Interviewer: What is the target, and where does the antibody sit on it?

Designer: It is GroES, the bacterial co-chaperonin that caps the GroEL folding chamber. The site spans strands and loops, with a hydrophobic patch bordered by acidic and basic side chains. Every structure and binding outcome here is a computed prediction, with no experimental measurement behind it.

Interviewer: The target sequence is: MRIKPLGDRVVIKRLEAEEKTKSGIVLPGSAKEKPQEAEIVAVGPGGLVDGKEVRMEVKVGDKVLFSKYSGTEVKLDGEEYTILRQNDILAIVE

The starting antibody Fv, numbered sequentially along each chain, is: VH: QVQLKESGPGLVAPSQSLSITCTVSGFSLSRHVVHWVRQPPGKGLEWLGVIWLFGYTAYNSALMSRVSISKDNSKSQVFLKMKSLQTDDTAMYYCARRFRGEGFGRYRMDYWGQGTSVTVSS VL: QAVVTQESALTTSPGETVTLTCRSSTGAVTTSNYPNWVQEKPDHLFTGLIGGTSNRFPGVPARFSGSLIGDKAALTITGAQTEDEAIYFCALGNRDGLVFGGGTKLTVL

Folding the sequences together gives this model.
Amino acid sequence: MRIKPLGDRVVIKRLEAEEKTKSGIVLPGSAKEKPQEAEIVAVGPGGLVDGKEVRMEVKVGDKVLFSKYSGTEVKLDGEEYTILRQNDILAIVE
Amino acid sequence: QVQLKESGPGLVAPSQSLSITCTVSGFSLSRHVVHWVRQPPGKGLEWLGVIWLFGYTAYNSALMSRVSISKDNSKSQVFLKMKSLQTDDTAMYYCARRFRGEGFGRYRMDYWGQGTSVTVSS
Amino acid sequence: QAVVTQESALTTSPGETVTLTCRSSTGAVTTSNYPNWVQEKPDHLFTGLIGGTSNRFPGVPARFSGSLIGDKAALTITGAQTEDEAIYFCALGNRDGLVFGGGTKLTVL
Repeated sequence: MRIKPLGDRVVIKRLEAEEKTKSGIVLPGSAKEKPQEAEIVAVGPGGLVDGKEVRMEVKVGDKVLFSKYSGTEVKLDGEEYTILRQNDILAIVE
Repeated sequence: QVQLKESGPGLVAPSQSLSITCTVSGFSLSRHVVHWVRQPPGKGLEWLGVIWLFGYTAYNSALMSRVSISKDNSKSQVFLKMKSLQTDDTAMYYCARRFRGEGFGRYRMDYWGQGTSVTVSS
Repeated sequence: QAVVTQESALTTSPGETVTLTCRSSTGAVTTSNYPNWVQEKPDHLFTGLIGGTSNRFPGVPARFSGSLIGDKAALTITGAQTEDEAIYFCALGNRDGLVFGGGTKLTVL
């Protein structure tokens, strides 16, 4: 199955915390309130959105930060994804 | 156990096209991204491109006019096509799995296939 | 386009520490180049070692570590073993693509 976001929307996959290998320790509760990391898995075409021309600045494969409460969660083929507008992305992580 | 296996034509004439199939097992193409890389004889590695989960592709800019990557998740297969082959396209061709873990950067290839040899010769 | 340069060959002995380096023609190597390291053993056996500058893939021995040293990415093998005799490739990239170095042949005598 393939998903094609419309307009300035992007699809992200949240990065799983248990696959982090750096320090290994995650503080209970507090870790859930900070911005989350995700990977861009699909990018909309941009163009005219809400009366404004939007150029998409993210690419598939970018690692990004987003607010935990942003976007709409969806499940596709047993995997969880989030659909956001580009403006809901806080940063690209380099 | 994670495995990738490349299968290609072996010998190709100049100006012809190349098709290589990467068959994967032990993981799902709906959850893992796959890269293509080649190694010319006696030389280093050259990244060819990547196919992302939902079929988006990115290619080596020097080769992008000639390279196409596609996949069929239900068959566990990734396909590499190259057109207008020349003798300097002679190489071992590999597919490699992108590791899913965070913090490993954009390009992270943990498991590689055994490779398939392609010779471009008259 | 970027050229990624590695030592062509290095020799070490079992138990010694050896450092392989990886340099970019376009400037200092940073985390934004996504340095990663791949090992090639005989008969084209490729295995990923390090991604994201310093993170070891699962199953990679702890003696392998990745870092940035000065303007270069580095792979350090602390307490080299005879089985570490191999060719080591680094790769540096950006959001658009990836370039491999020429590889370093490590001999462990």

How do they meet?

Designer: In heavy-chain CDR-H2, Trp52, Phe54 and Tyr56 cover the patch around target Ile3, Val41, Ala42 and Val60. Salt bridges surround it: heavy-chain Arg31 and Arg100 pair with target Glu79, Arg98 with Glu39, and Arg106 with Asp62. Light-chain Arg95 also reaches target Asp62, while light-chain Asp96 pairs with target Lys59.

Interviewer: What happens with heavy-chain R100H+E102R?

Designer: This variant is a better predicted binder and becomes the current lead. In CDR-H3, His100 gives up the salt bridge to target Glu79 but escapes the like charge of Lys13. Position 102 stops packing against target Leu15 and only grazes Glu16 and Glu19. Meanwhile, heavy-chain Phe104 settles against target Leu15, Glu39 and Lys63. That packing may help, but neither mutation can be credited separately.

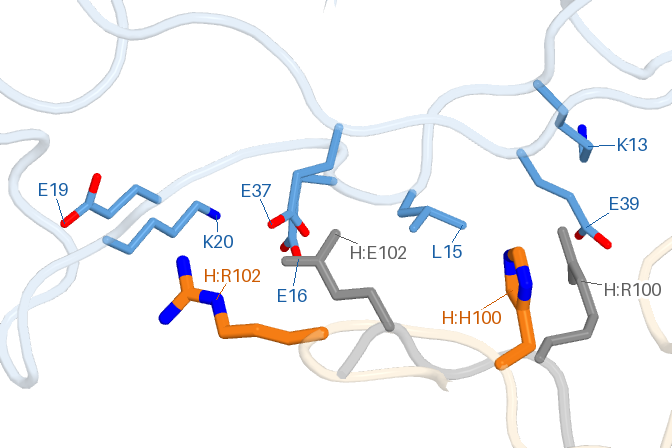
Heavy-chain R100H+E102R near target Lys13, Leu15, Glu16, Glu19 and Glu39, with old side chains gray, new ones orange and target residues blue. Throughout, dashed lines are the polar contacts of just the one model drawn; the text counts only contacts that most of the models share.

Interviewer: And heavy-chain G101S with light-chain S32G+D96G?

Designer: Predicted affinity falls sharply, and no reliable pose emerges. In the current lead, light-chain Ser32 hydrogen-bonds to target Glu94 and Asp96 pairs with Lys59. Glycine offers neither side chain. Heavy-chain Gly101 only brushes the target, though serine could constrain its loop. Any of these might contribute.

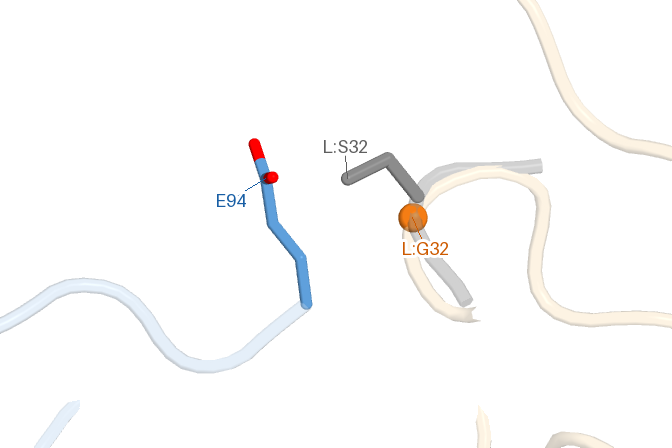
Light-chain S32G beside target Glu94, overlaid on the earlier design's pose.

Interviewer: How does heavy-chain R106I with light-chain T31A fare?

Designer: It is a much poorer predicted binder, with no dependable placement. Heavy-chain Arg106 bridges to target Asp62 and hydrogen-bonds to the backbone of Val60 and Gly61, which an isoleucine side chain cannot do. Light-chain Thr31 hardly reaches target Glu94, so the arginine is the likelier loss.

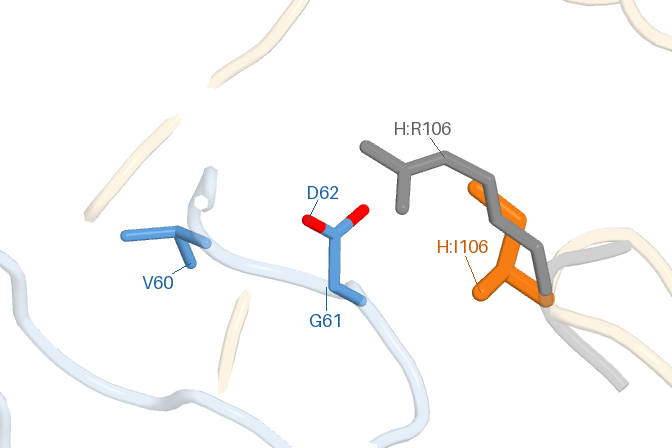
Heavy-chain R106I with target Val60, Gly61 and Asp62, overlaid on the earlier design's pose.

Interviewer: What about heavy-chain F54W with light-chain R95I?

Designer: That variant is far inferior by the score, and its position is uncertain. Heavy-chain Phe54 nestles among target Arg2, Ile3, Val41 and Tyr81, where tryptophan may be too bulky. Light-chain Ile95 cannot reproduce the arginine's salt bridge to target Asp62 or its backbone hydrogen bond to Glu57. The effects cannot be separated.

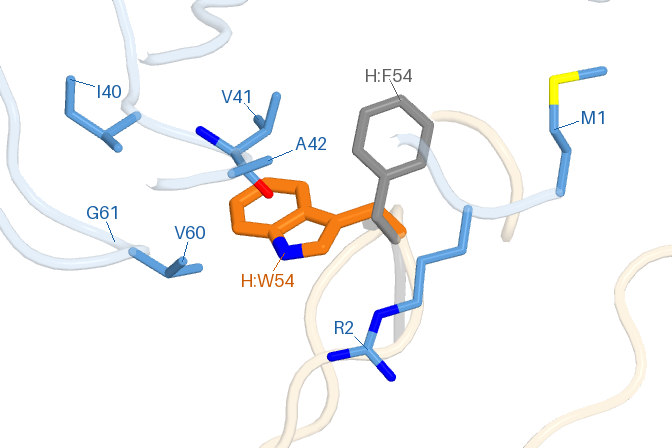
Heavy-chain F54W near target Arg2, Val41 and Ala42, overlaid on the earlier design's pose.

Interviewer: What does heavy-chain R106S do alone?

Designer: It is expected to be a much weaker binder, without a credible pose. Serine is polar, but short and uncharged. This suggests that target Asp62 and the neighboring backbone need arginine's reach and charge.

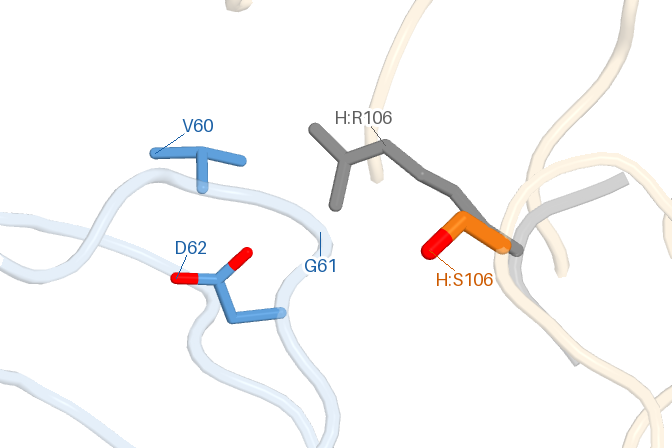
Heavy-chain R106S with target Val60, Gly61 and Asp62, overlaid on the earlier design's pose.

Interviewer: And heavy-chain F104I?

Designer: Predicted affinity drops steeply. The phenylalanine lies against target Leu15, Glu39 and Lys63, whereas isoleucine only skims Lys63. A flat ring may fit there better than a branched side chain, although lost packing need not be the whole explanation.

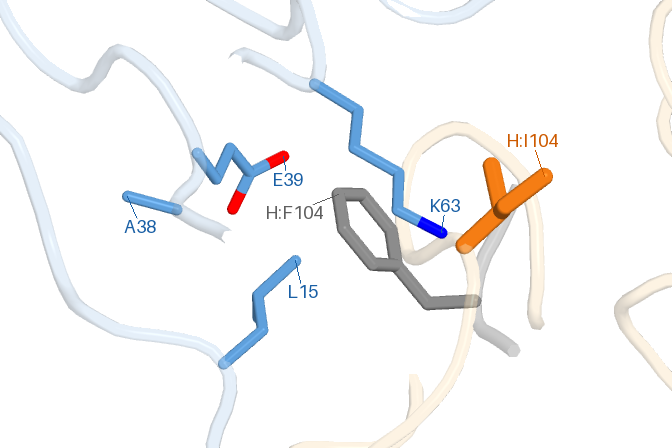
Heavy-chain F104I among target Leu15, Glu39 and Lys63.

Interviewer: What comes of heavy-chain Y56M with light-chain R95H?

Designer: The result is a far poorer predicted binder with no trustworthy pose. Methionine replaces a ring that rests on target Ala42 and Val60. Histidine, shorter than arginine and mostly neutral, is poorly suited to bridging to target Asp62. Either change could be responsible.

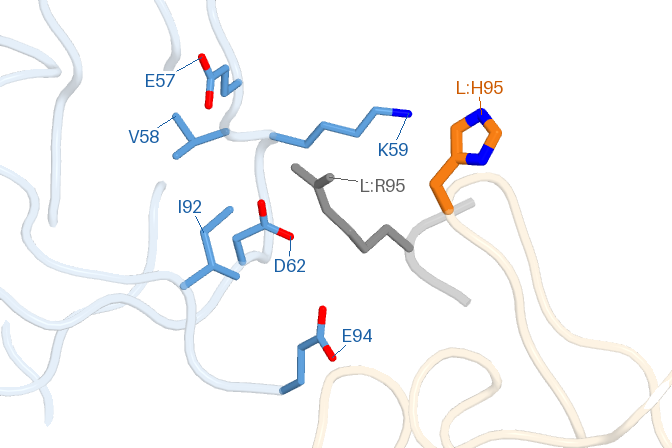
Light-chain R95H near target Glu57, Lys59 and Asp62.

Interviewer: How about light-chain R95K?

Designer: By the score it is greatly inferior, and the complex cannot be placed reliably. Lysine keeps the positive charge, so charge alone appears insufficient. Arginine's broad guanidinium group can probably engage target Asp62 and the Glu57 backbone together in a way that lysine cannot.

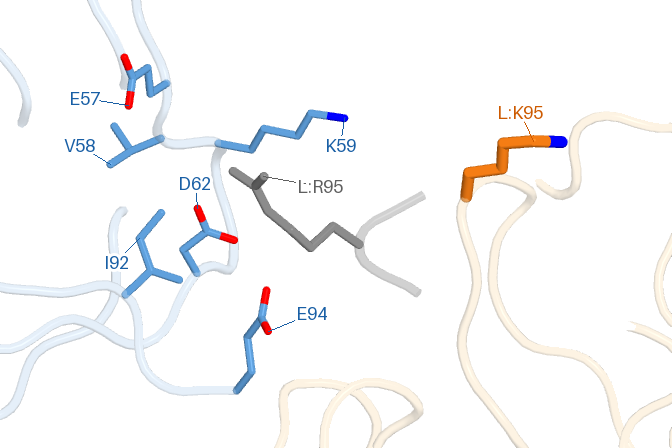
Light-chain R95K near target Glu57, Lys59 and Asp62, overlaid on the earlier design's pose.

Interviewer: What does heavy-chain Y56Q do?

Designer: Predicted affinity rises, and this becomes the current lead. Tyrosine rests on target Ala42 and Val60, while glutamine packs against Ala42 and Val43 and hydrogen-bonds to the Val43 backbone. Its flexible amide may suit that exposed backbone. Tyrosine makes such a bond in the starting design too, so the bond alone may not explain the gain.

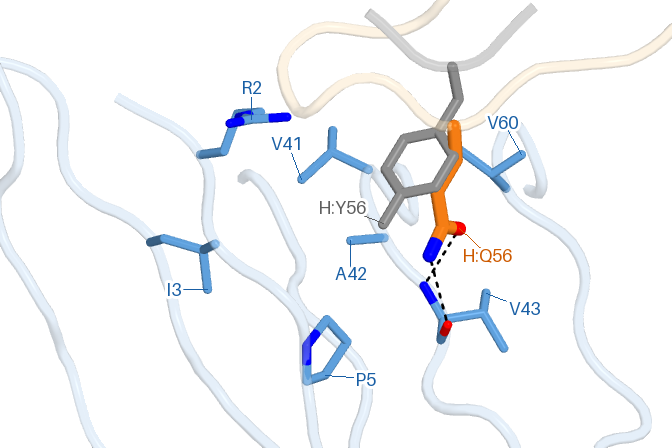
Heavy-chain Y56Q beside target Ala42, Val43 and Val60.

Interviewer: And next door, heavy-chain G55D?

Designer: Predicted affinity is essentially unchanged, so the current lead keeps glycine. Aspartate adds packing and a salt bridge with target Arg2, where glycine has no lasting contact. The cost of stripping water from the charges may offset the pairing.

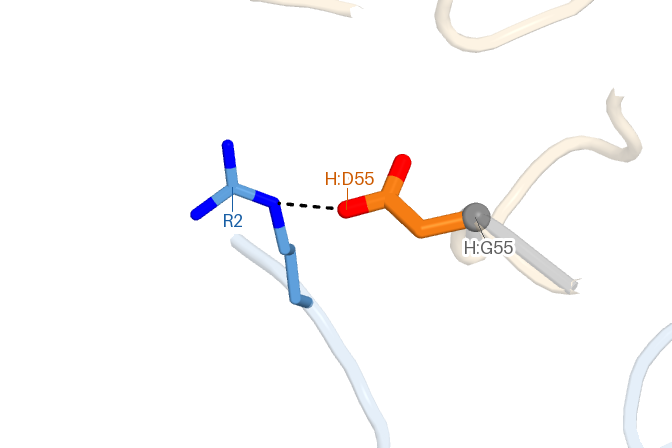
Heavy-chain G55D beside target Arg2.

Interviewer: What about heavy-chain G101H?

Designer: This is a much poorer predicted binder. Neither residue holds a contact with the target, yet heavy-chain Trp52 loses its hydrogen bond to target Glu39, and heavy-chain Phe104 stops packing there. Glycine may permit a CDR-H3 shape that supports those contacts.

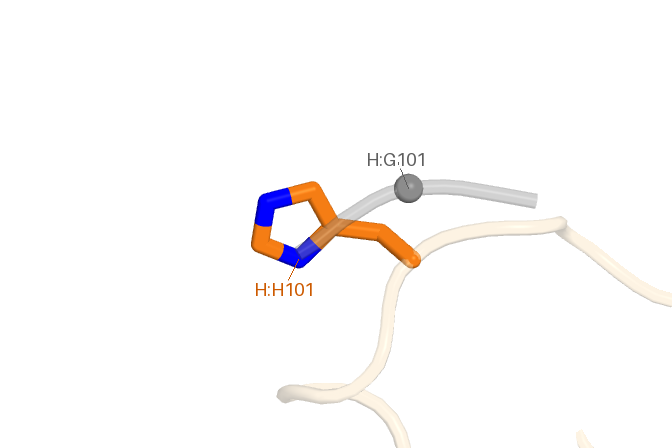
Heavy-chain G101H, with no target residue near enough to draw.

Interviewer: How does heavy-chain R31K+G103S with light-chain R95I turn out?

Designer: It is expected to be a far weaker binder. Heavy-chain Lys31 keeps the salt bridge to target Glu79 but loses the backbone bond to Asp77, and Ser103 loses a faint touch on Leu15. Light-chain Ile95 merely grazes target Asp62, giving up the salt bridge and the Glu57 bond, while light-chain Ser32 loses its bond to Glu94. Given R95K, position 95 is a plausible cause, though it is not isolated here.

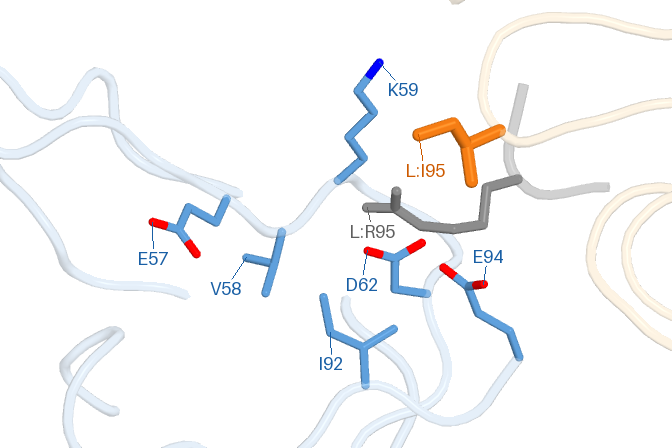
Light-chain R95I near target Glu57, Lys59, Asp62 and Glu94.

Interviewer: And heavy-chain F54Y+R106L?

Designer: Predicted affinity falls a long way, leaving no convincing pose. Leucine cannot supply Arg106's bonds to target Gly61 and Asp62. Tyrosine adds a hydroxyl in the largely hydrophobic surroundings of target Ile3, Val41 and Leu76. Losing Arg106 could be enough by itself, so this says little about Tyr54.

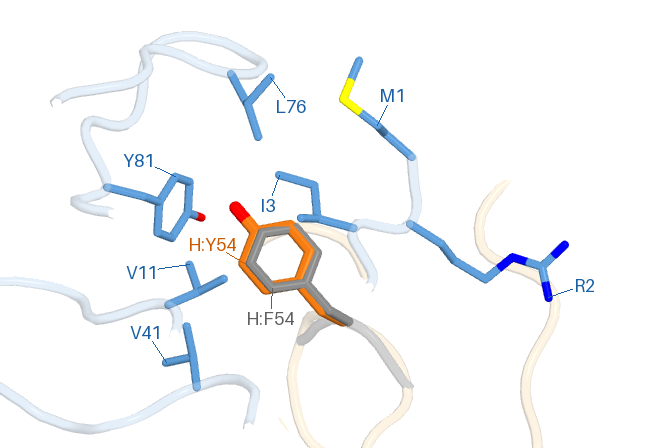
Heavy-chain F54Y among target Ile3, Val41, Leu76 and Tyr81, overlaid on the earlier design's pose.

Interviewer: What happens with heavy-chain G55D+A58L+H100R?

Designer: The variant is superior by the score, and all its mutations carry into the current lead. None of the old residues has a stable contact. Now Asp55 pairs with target Arg2, Leu58 packs against Val60, and Arg100 regains its bridge to Glu79, despite nearby Lys13. G55D is neutral alone, so the gain probably involves the other mutations or the combination.

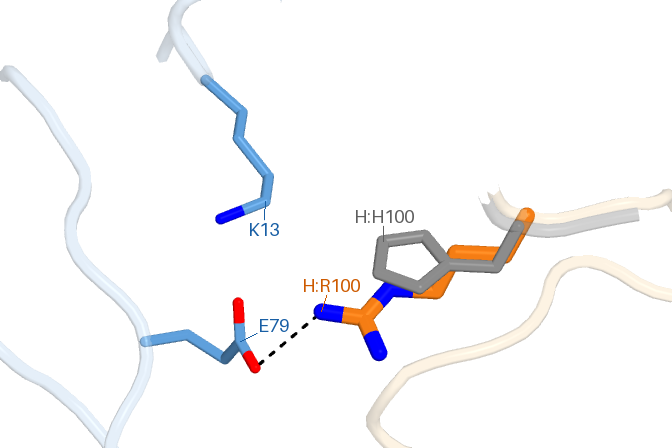
Heavy-chain H100R with target Lys13 and Glu79.

Interviewer: What about heavy-chain F104Y?

Designer: It is about level by the score and is not kept. Tyrosine preserves the packing on target Leu15, Glu39 and Lys63 and adds backbone hydrogen bonds to Gly61 and Lys63. However, heavy-chain Trp52 loses its bond to target Glu39, so the changes may cancel.

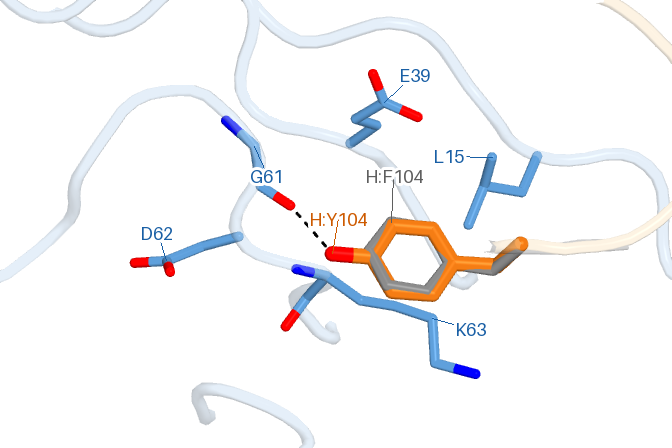
Heavy-chain F104Y among target Leu15, Glu39, Gly61 and Lys63.

Interviewer: And heavy-chain D55G+Q56Y+R102E?

Designer: These reversions give a poorer predicted binder. Gly55 loses the bridge to target Arg2. Tyr56 still hydrogen-bonds to Val43 but no longer packs against it, and Glu102 loses a marginal contact with Glu19. Heavy-chain Trp52 and Phe54 also shed packing on target Val41 and Ala42, respectively. A looser CDR-H2 fit is a reasonable inference.

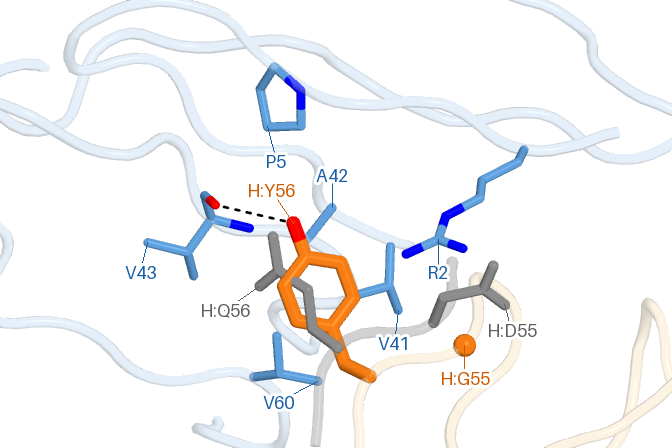
Heavy-chain D55G+Q56Y near target Arg2, Ala42, Val43 and Val60.

Interviewer: How does heavy-chain L53V+F104P with light-chain Y34L do?

Designer: Predicted affinity stays about the same, and the current lead stands. Heavy-chain Val53 loosens its hold on target Val41, Pro104 gives up all the ring's packing, and heavy-chain Trp52 loses its Glu39 bond. Light-chain Leu34 loses faint contacts with target Val93 and Glu94. Heavy-chain Phe54 gains packing on target Val11, but the contacts do not explain why so much loss is tolerated. A ring at 104 is apparently not always necessary.

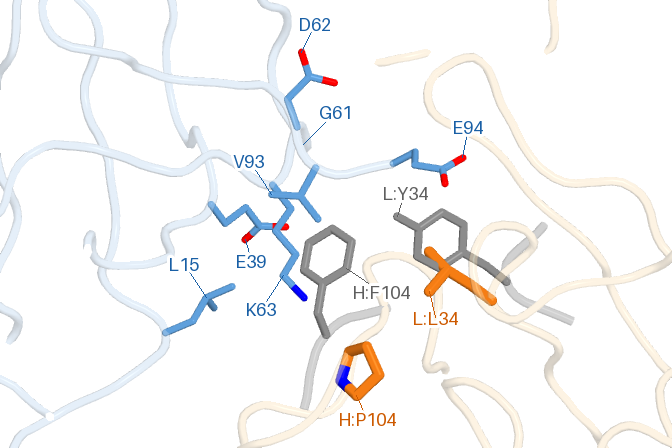
Heavy-chain F104P and light-chain Y34L near target Leu15, Glu39, Lys63, Val93 and Glu94.

Interviewer: What about heavy-chain F54V+F104K?

Designer: A much weaker binder is expected. The pose shifts, with Val54 staying in the patch but losing target Ala42 and Leu76, and Lys104 leaving its site for Glu94. Heavy-chain Arg31 and Trp52 lose hydrogen bonds, and new contacts from heavy-chain Ser30 and Leu53 apparently do not compensate. Valine may underfill the patch, or lysine may be repelled by target Lys63.

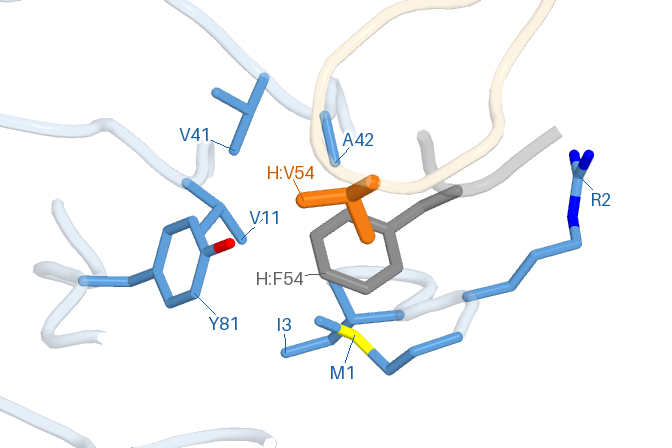
Heavy-chain F54V among target Arg2, Ile3, Val41 and Tyr81.

Interviewer: Which design comes out best overall?

Designer: The one with heavy-chain G55D+Y56Q+A58L+E102R, with Arg100 restored and the light chain unchanged. It is a far better predicted binder than the start, and its interface is modelled with confidence.

Its sequence is: VH: QVQLKESGPGLVAPSQSLSITCTVSGFSLSRHVVHWVRQPPGKGLEWLGVIWLFDQTLYNSALMSRVSISKDNSKSQVFLKMKSLQTDDTAMYYCARRFRGRGFGRYRMDYWGQGTSVTVSS VL: QAVVTQESALTTSPGETVTLTCRSSTGAVTTSNYPNWVQEKPDHLFTGLIGGTSNRFPGVPARFSGSLIGDKAALTITGAQTEDEAIYFCALGNRDGLVFGGGTKLTVL

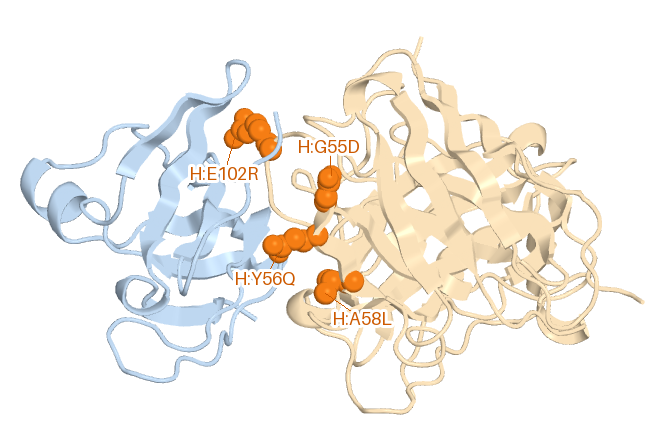
The final complex, with the target pale blue, the binder pale orange and side chains that differ from the start as orange spheres.

Interviewer: So what does this target want from a binder?

Designer: The predictions favor hydrophobic cover for the patch around target Ile3, Val41 and Val60, supplied by heavy-chain Trp52, Leu53, Phe54 and Leu58, although none is tested alone. At its edge they favor heavy-chain Gln56 against the target's Val43 backbone. Heavy-chain Asp55 complements target Arg2 but brings no gain by itself.

The clearest preference is for arginine at heavy-chain 106 and light-chain 95, each pairing with target Asp62 while bonding to nearby backbone. Heavy-chain Arg31, Arg98 and Arg100 meet target Glu79 and Glu39, and light-chain Asp96 meets Lys59. Heavy-chain 104 accepts phenylalanine or tyrosine, and even proline in one combination.

The predictions argue against replacing either arginine at target Asp62, even with lysine at light-chain 95, against isoleucine at heavy-chain 104, and against adding bulk at heavy-chain Gly101.